Client: How does a binder cover a greasy patch between a helix and an exposed strand, while satisfying that strand's backbone and the charges on either side? My target is a DUF3168 domain-containing protein from Alphaproteobacteria, and I have a 63-residue minibinder.

Target sequence: MEIPLRAALIAWLASDMTLAANLNAVVEEASSRTSLPWLAIASSASTDWSCKTAPGREVRVALELHCRGDAPDAAADLVTAIEARVDSLPRLQPGFQIATIQFLRARAEQRGESRRAILLEYRFRLLAQ

Starting binder: MKFYKIKYESQAAAFFAMRMFILNNIWIVDLYPEGGKYIIEVTIKDEEQEAAFRYVEEELAKQ

Co-folded model of the target and the binder:
């Protein structure tokens, strides 16, 4: 369920009109050649979360926004748009359902002179159909 | 270098505050839930950032 969740999350983020208009990429894996700003999955991991009647997974996903340090307004607007879009991810998915989406943390940091990164980490609890 | 820890009552309030910090060029920010509340930790490197931090706190207090 981790692989299809990651794919569904990236497709959902990429289809948001604000994100599509303002991000140069929304991808599952970071690229060193993509123009700022861009959004990727920095990491993910899963553990068992099965219940009596269904296989289940707990998946943690860290999203990372890579942006310019000289454009704080754009970065702030993008963080707001990403958080809202993740929160609205449809719970019914092909082959599984999302029982919960839980925000775990956010972190902004400097990645050199003109580069900034904003991490947004979530926990998804999934049940197989 | 100074560290500040601020508590917020909701996720929405904490994200609004994080946005305000970024808007004012405070870029070392950690936001996480704790005990039903939300914590922001900020790192302030110099007096310019200290002034920006105080400005953001004043603006948030108007909310």
């Amino acid at each position: 369920m981790e692989i299809p969740l990651r794919a569904a999350l990236i497709a959902w983020l990429a289809s948001d009109m604000t994100l599509a208009a303002n991000l140069n990429a929304v991808v599952e894996e970071a690229s060193s050649r993509t123009s700022l700003p861009w959004l990727a999955i920095a990491s993910s991991a899963s553990t068992d979360w099965s219940c009596k009647t269904a296989p289940g997974r707990e998946v943690r996903v860290a999203l990372e926004l890579h942006c310019r340090g000289d454009a704080p307004d754009a970065a702030a607007d993008l963080v707001t748009a990403i958080e809202a879009r993740v929160d609205s991810l449809p719970r019914l998915q092909p082959g599984f359902q999302i029982a919960t989406i839980q925000f775990l943390r956010a972190r902004a940091e400097q990645r050199g002179e003109s580069r900034r990164a904003i991490l947004l980490e979530y926990r998804f609890r999934l049940l197989a159909q | 270098m100074k560290f500040y820890k601020i508590k917020y009552e909701s996720q929405a309030a904490a994200f609004f505050a994080m946005r305000m910090f970024i808007l004012n060029n405070i870029w070392i920010v950690d936001l996480y839930p704790e005990g039903g509340k939300y914590i922001i930790e900020v790192t302030i490197k110099d007096e310019e950032q200290e002034a920006a931090f105080r400005y953001v706190e004043e603006e948030l207090a108007k909310q």

Consultant: All the structures and binding outcomes here are computed, with none measured. The binder's first helix lays Phe15, Met18 and Ile22 across the patch, and its Arg19 pairs with target Asp77. On its second strand, Val29 and Leu31 form backbone hydrogen bonds with target Ala108 and Ala106. Every residue we discuss numbered above 63 is the target's, and the rest are the binder's. Each mutant is compared with the parent, the best design so far.

Client: Does the Y38I mutant bind the target less well than the parent?

Consultant: Yes, it is predicted to bind far less well. Tyr38, on the third strand, only grazes target Phe103, and isoleucine makes no lasting contact. However, Gln11 loses target Glu83 and Phe103, and Phe15 loses Val79. The tyrosine ring may support the residues that do the binding.

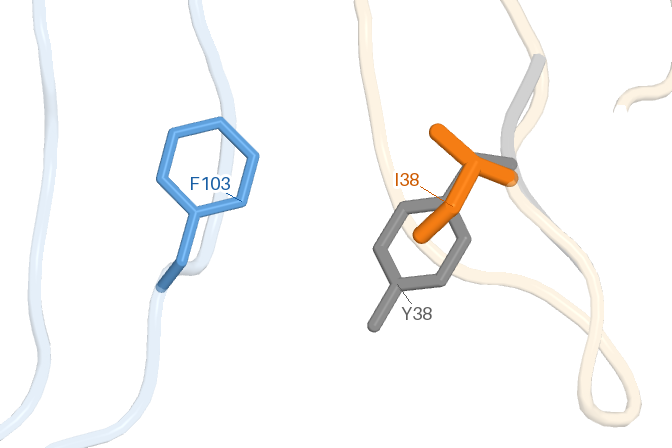
Y38I beside target Phe103, with the old side chain gray, the new one orange and target residues blue. Only one of the repeated predictions is pictured each time, with dashes for its possible hydrogen bonds; the discussion ignores those that don't recur across predictions.

Client: Characterise the binding outcome of L23M, V29R and L31K together.

Consultant: Severely impaired binding is predicted. In the parent, helical Leu23 rests on target Asp73 and Ala76, while Val29 and Leu31 pair with the target strand. The mutant finds no reliable placement. Two new positive charges near target Arg105 and Arg107 could be unwelcome, but no single mutation can be blamed.

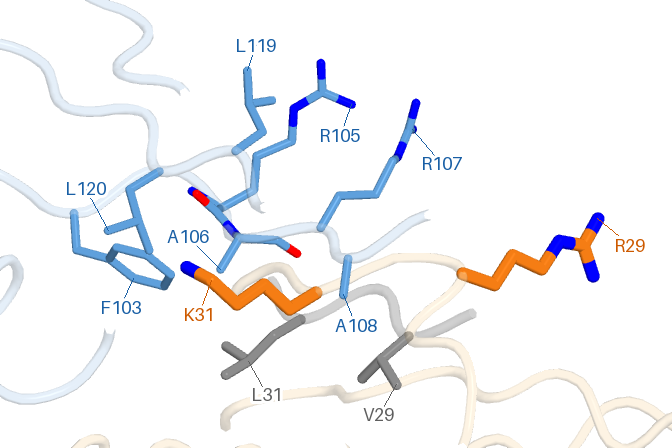
L31K and V29R, laid onto the parent's pose, near target Phe103, Arg105, Ala106, Arg107 and Ala108.

Client: Is I28D an improvement or a regression?

Consultant: Neither; its predicted binding is on par, so the parent stays. Ile28, on the second strand, skims target Ala108 and Gln110. Aspartate forms a salt bridge with Arg107, but Leu31 loses its packing against Ala106, which may offset the gain.

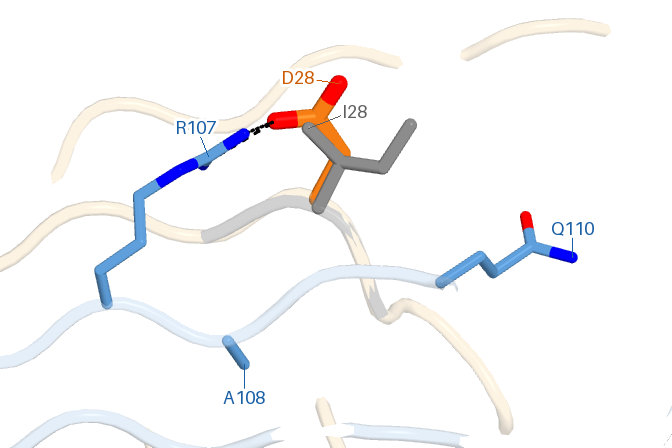
I28D with target Arg107, Ala108 and Gln110.

Client: How would binding shift if the binder took on L31N?

Consultant: It would likely weaken sharply. Leu31 covers target Phe103 and Ala106, and with asparagine there is no dependable bound arrangement. Asparagine could in principle make the same backbone hydrogen bond, so the strand pairing seems to need a hydrophobic side chain beside it.

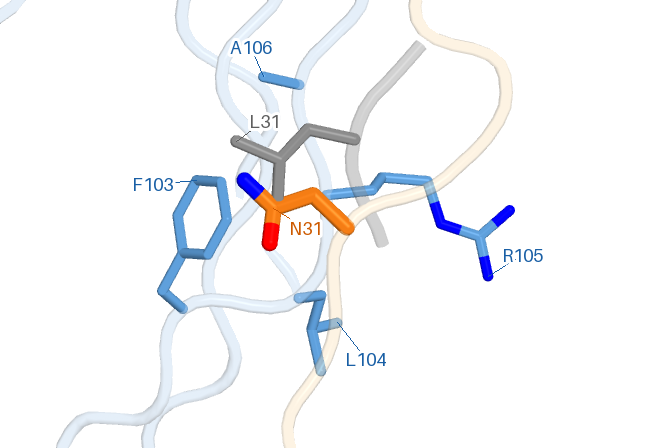
L31N with target Phe103, Leu104, Arg105 and Ala106.

Client: Quick question: does Q11V make it bind better?

Consultant: No, it is predicted to bind worse. Gln11, on the first helix, touches target Phe103 and hydrogen-bonds to Glu83. Valine keeps the former contact but has no polar group for the latter, and Pro33 also slips off Phe103.

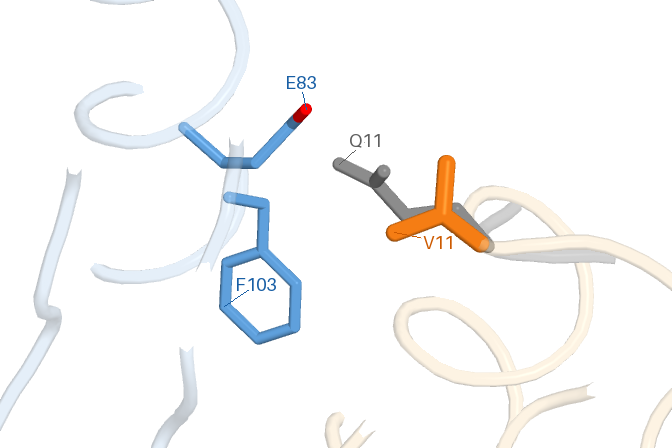
Q11V with target Glu83 and Phe103.

Client: Does F15I bind less well than the parent?

Consultant: Yes, less well in the prediction. The Phe15 ring reaches target Val79, Glu83, Phe103, Ala106 and Leu120, bridging helix and sheet. Isoleucine retains only Glu83. It is probably too short to fill that space, and new hydrogen bonds from Arg19 to target Ala76 and Thr80 do not compensate.

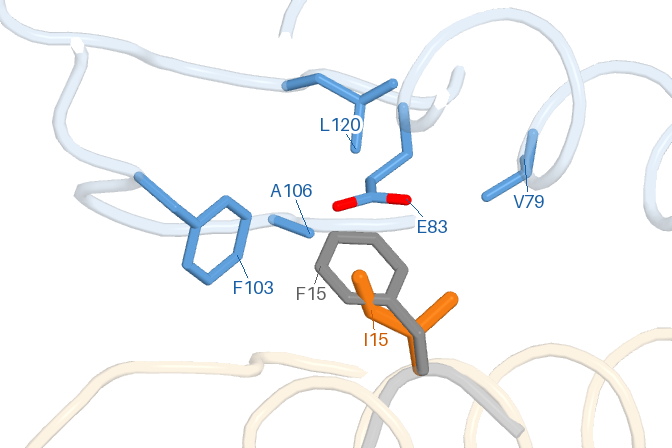
F15I with target Val79, Glu83, Phe103, Ala106 and Leu120.

Client: Characterise the outcome of I22W.

Consultant: Impaired binding is expected. Ile22 meets target Pro72, whereas tryptophan spreads over Ala76, Val79, Ala108 and Ile118. Meanwhile Phe15 loses target Ala106 and Leu120, and Met18 loses Arg107. The bulky ring may gain its contacts by displacing the rest of the helix.

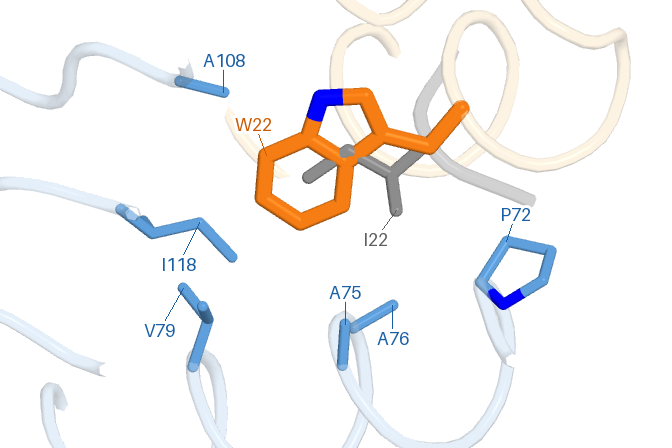
I22W with target Pro72, Ala76, Val79, Ala108 and Ile118.

Client: Is the combination of M20W, K45T and F53R an improvement or a regression?

Consultant: A predicted improvement, and it becomes the parent. Positions 20 and 53, on the first and second helices, have no persistent target contact before or after. In a loop, Thr45 gives up the hydrogen bond from Lys45 to target Gln110. Elsewhere, Ile22 moves from target Pro72 toward Ala75 and Val79, and Arg19 gains a bond to the Ala76 backbone. The benefit may be indirect, and cannot be assigned to one mutation.

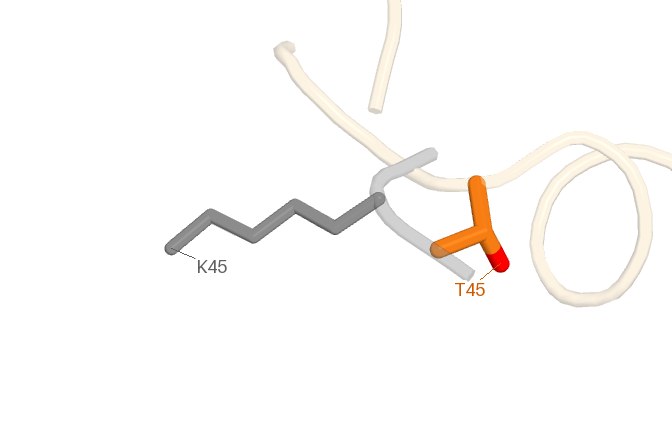
K45T, with the previous binder laid onto the new pose and no target residue near enough to draw.

Client: How would binding shift with R19E?

Consultant: It would probably weaken greatly. Arg19, on the first helix, bonds to the backbone of target Ala76 and forms a salt bridge with Asp77. Glutamate loses both and sets a negative charge beside Asp77, presumably turning attraction into repulsion.

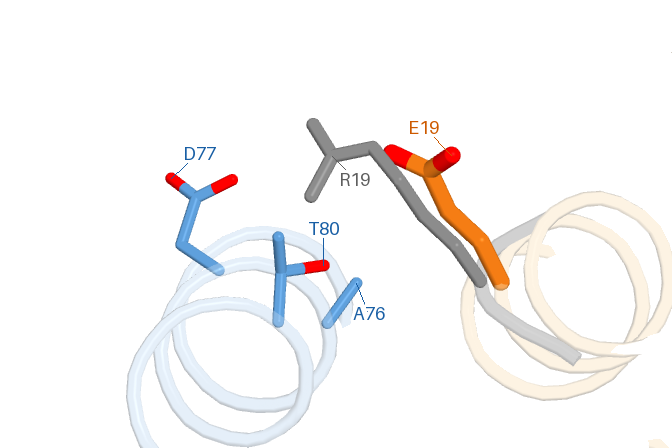
R19E with target Ala76, Asp77 and Thr80.

Client: Does I22M make it bind better?

Consultant: No, predicted binding is much worse. Methionine keeps isoleucine's contacts with target Ala75, Ala76 and Val79 and adds Ile118. The backbone bond from position 22 to target Arg116 disappears, as does the bond from Arg19 to Ala76, and Trp27 rearranges. These shifts do not readily explain so large a drop.

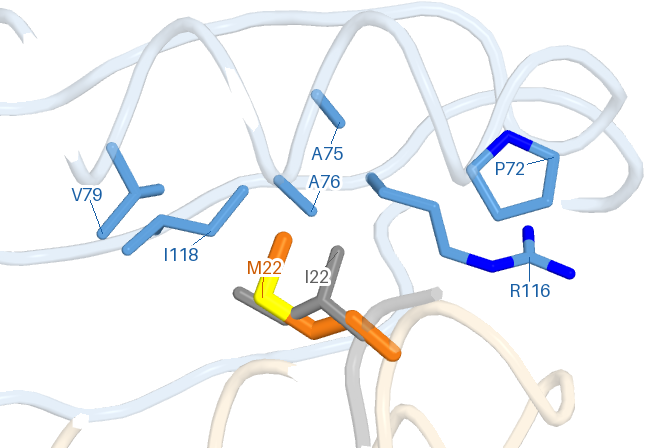
I22M with target Ala75, Ala76, Val79, Arg116 and Ile118.

Client: Does R19N bind less well than the parent?

Consultant: Yes, less well as modelled. Asparagine hydrogen-bonds to target Thr80 but forfeits the Asp77 salt bridge, and Phe15 loses Val79, Ala106 and Leu120. A neutral residue costs less than glutamate does, which fits a preference for a long, positive side chain here.

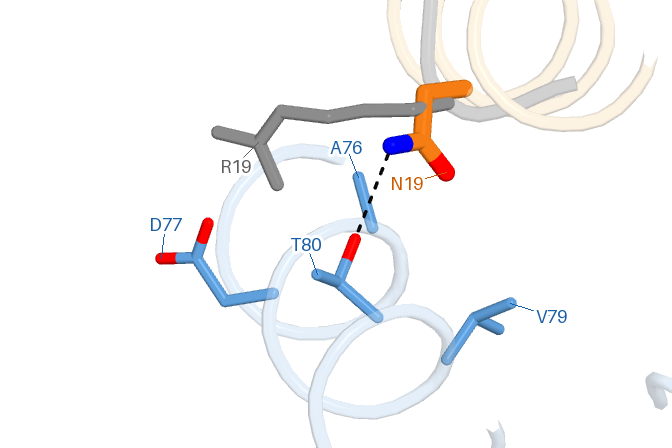
R19N with target Ala76, Asp77, Val79 and Thr80.

Client: How would you characterise I22Y?

Consultant: Impaired binding, by prediction. Tyrosine keeps target Ala76 and Val79, adds Pro72 and Ile118, and trades the backbone bond to Arg116 for one to Asp73. As with tryptophan, Phe15 and Met18 lose contacts. Since methionine also fares poorly, isoleucine's compact, branched shape may be what seats this helix.

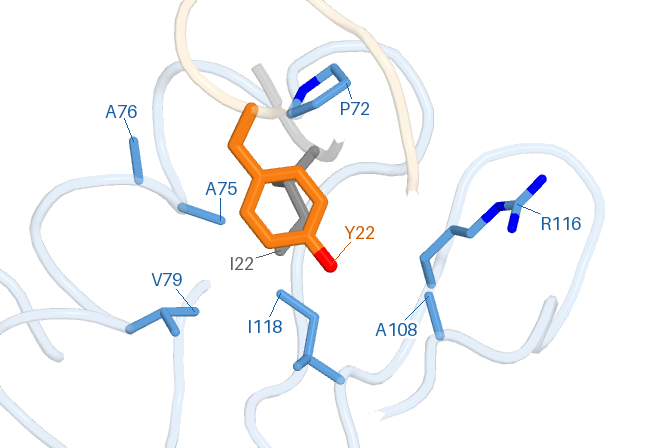
I22Y with target Pro72, Ala76, Val79, Arg116 and Ile118.

Client: Is N25Q an improvement or a regression?

Consultant: An improvement in computed binding, so it is carried forward. Asn25, in the loop after the first helix, only brushes target Gly69, Pro72 and Arg116. Glutamine is one methylene longer and settles against Pro72, as do Ile22 and Trp27. The extra reach appears to close the loop around that proline, although Ile22 lets go of target Val79 and Arg116.

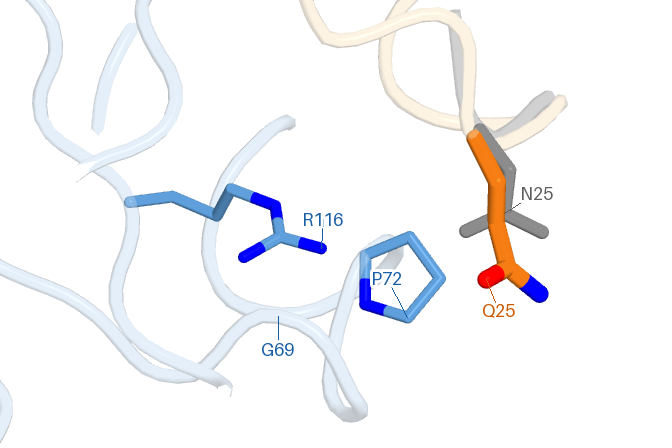
N25Q with target Gly69, Pro72 and Arg116.

Client: How would binding shift if this parent took on M18I?

Consultant: It would likely weaken a great deal. Met18 extends from the first helix to target Ala106, Arg107 and Ala108. Isoleucine meets Phe103 instead, and Ile22 comes away from Pro72. A flexible, unbranched chain probably lies against the target strand more easily than a branched one.

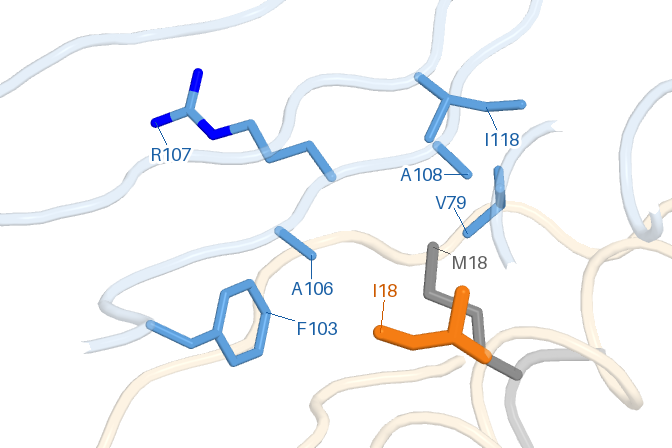
M18I with target Phe103, Ala106, Arg107 and Ala108.

Client: Does F15L improve binding?

Consultant: No, it is expected to bind worse. Like isoleucine, leucine holds only target Glu83 and leaves Val79, Phe103, Ala106 and Leu120. Hydrophobicity alone seems insufficient, since both aliphatic replacements lack the ring's reach and flat surface.

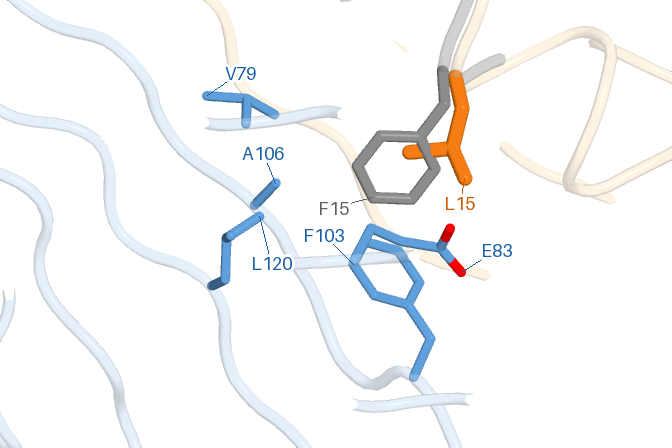
F15L with target Val79, Glu83, Phe103, Ala106 and Leu120.

Client: Does I28D, made on the current parent, bind less well?

Consultant: No, it is predicted to bind better, and becomes the new parent. Ile28 has only a glancing contact with target Ala108. Aspartate again pairs with Arg107, and now also makes a backbone hydrogen bond with Ala108. Nearby, Gln25 bonds to the target's Gly69 backbone and Trp27 gains Ala108 and Glu109, though Phe15 and Met18 shed some packing. The same mutation is neutral in the starting design, so the intervening changes may position the strand to benefit.

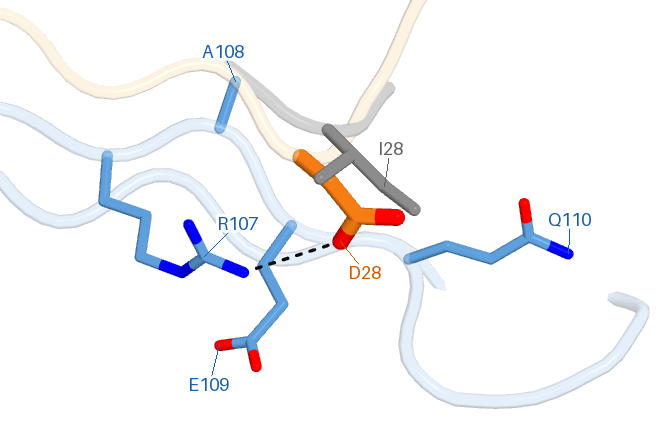
I28D with target Arg107, Ala108, Glu109 and Gln110.

Client: Characterise Q11V on this parent.

Consultant: Unchanged binding is predicted, and Gln11 stays. Valine again keeps target Phe103 and loses the Glu83 hydrogen bond, but this time Pro33 holds on to Phe103. This interface may depend less on that bond than the starting one does.

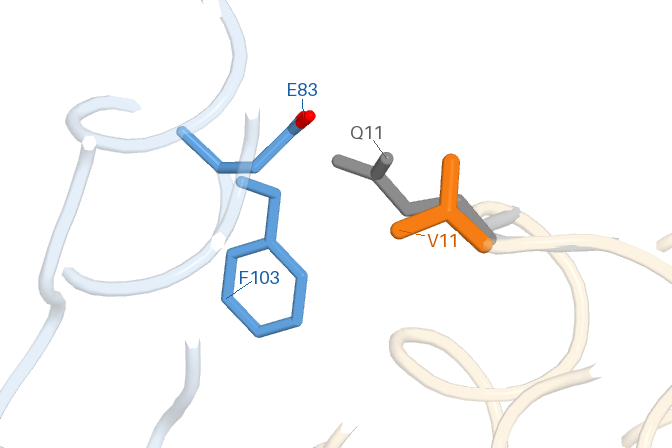
Q11V with target Glu83 and Phe103.

Client: Is L31Y an improvement or a regression?

Consultant: A predicted regression. Tyrosine preserves leucine's packing against target Phe103 and Ala106, along with the backbone bond. Yet Gln11 loses target Glu83, Phe15 loses Val79 and Ile22 loses Pro72. The larger ring may nudge the binder's helix away from the target's. Taken with asparagine, this suggests that the position needs a moderately sized hydrophobe.

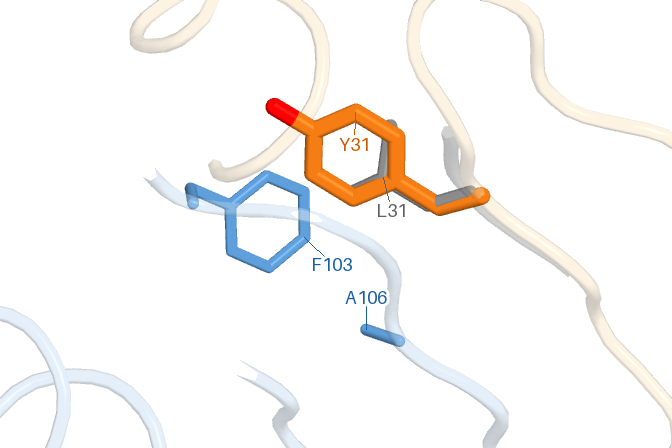
L31Y with target Phe103 and Ala106.

Client: How would binding shift with P33Y?

Consultant: It would probably not shift, so the parent is retained. Pro33, on the second strand, lies against target Phe103 and Leu104. Tyrosine contacts Gln102 and Leu104 and adds a backbone hydrogen bond with Leu104. Longer strand pairing may just balance the lost Phe103 contact.

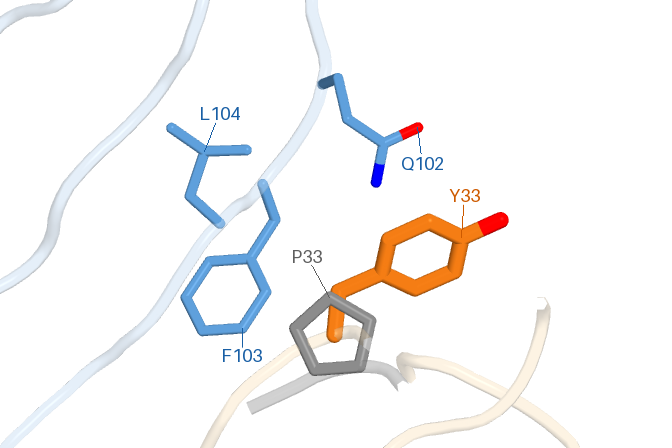
P33Y with target Gln102, Phe103 and Leu104.

Client: Which design comes out best overall?

Consultant: The one carrying M20W, N25Q, I28D, K45T and F53R. It is predicted to bind far better than the start, with a confidently modelled interface.

Final binder: MKFYKIKYESQAAAFFAMRWFILNQIWDVDLYPEGGKYIIEVTITDEEQEAARRYVEEELAKQ

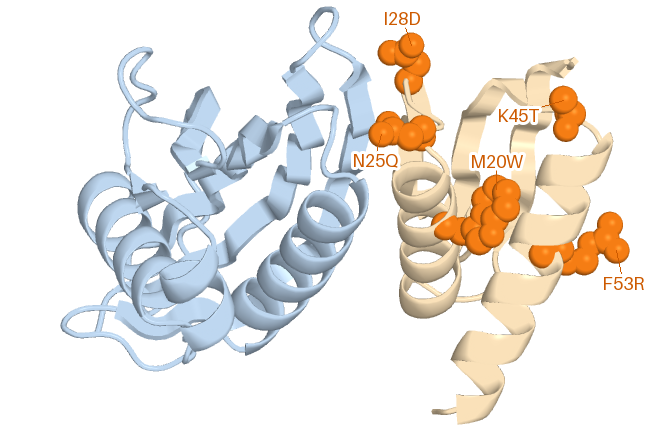
The final complex, with the target pale blue, the binder pale orange and side chains that differ from the start as orange spheres.

Client: What does this target want from a binder?

Consultant: The predictions favor a closely fitted hydrophobic centre. That means an aromatic ring at binder position 15 reaching target Val79, Phe103 and Leu120, a flexible methionine at 18, a compact isoleucine at 22, and leucine at 31 over target Phe103 and Ala106. Tyr38 is worth keeping despite its slight direct contact.

Around that centre, they favor backbone pairing with target Ala106 and Ala108, and complementary charges on both sides: binder Arg19 for target Asp77, and binder Asp28 and Asp30 for target Arg107. In the loop, glutamine at 25 reaches target Pro72, while Trp27, never varied, covers Arg116 and Ile118. Position 33 tolerates tyrosine, whereas the effects at 11 and 28 depend on the rest of the design.

They argue against a negative or short neutral residue at 19, a small polar residue at 31, aliphatic replacements at 15, isoleucine at 18, and longer or bulkier side chains at 22 or 31. Extra contacts at one position are of little use if its neighbours lose their fit.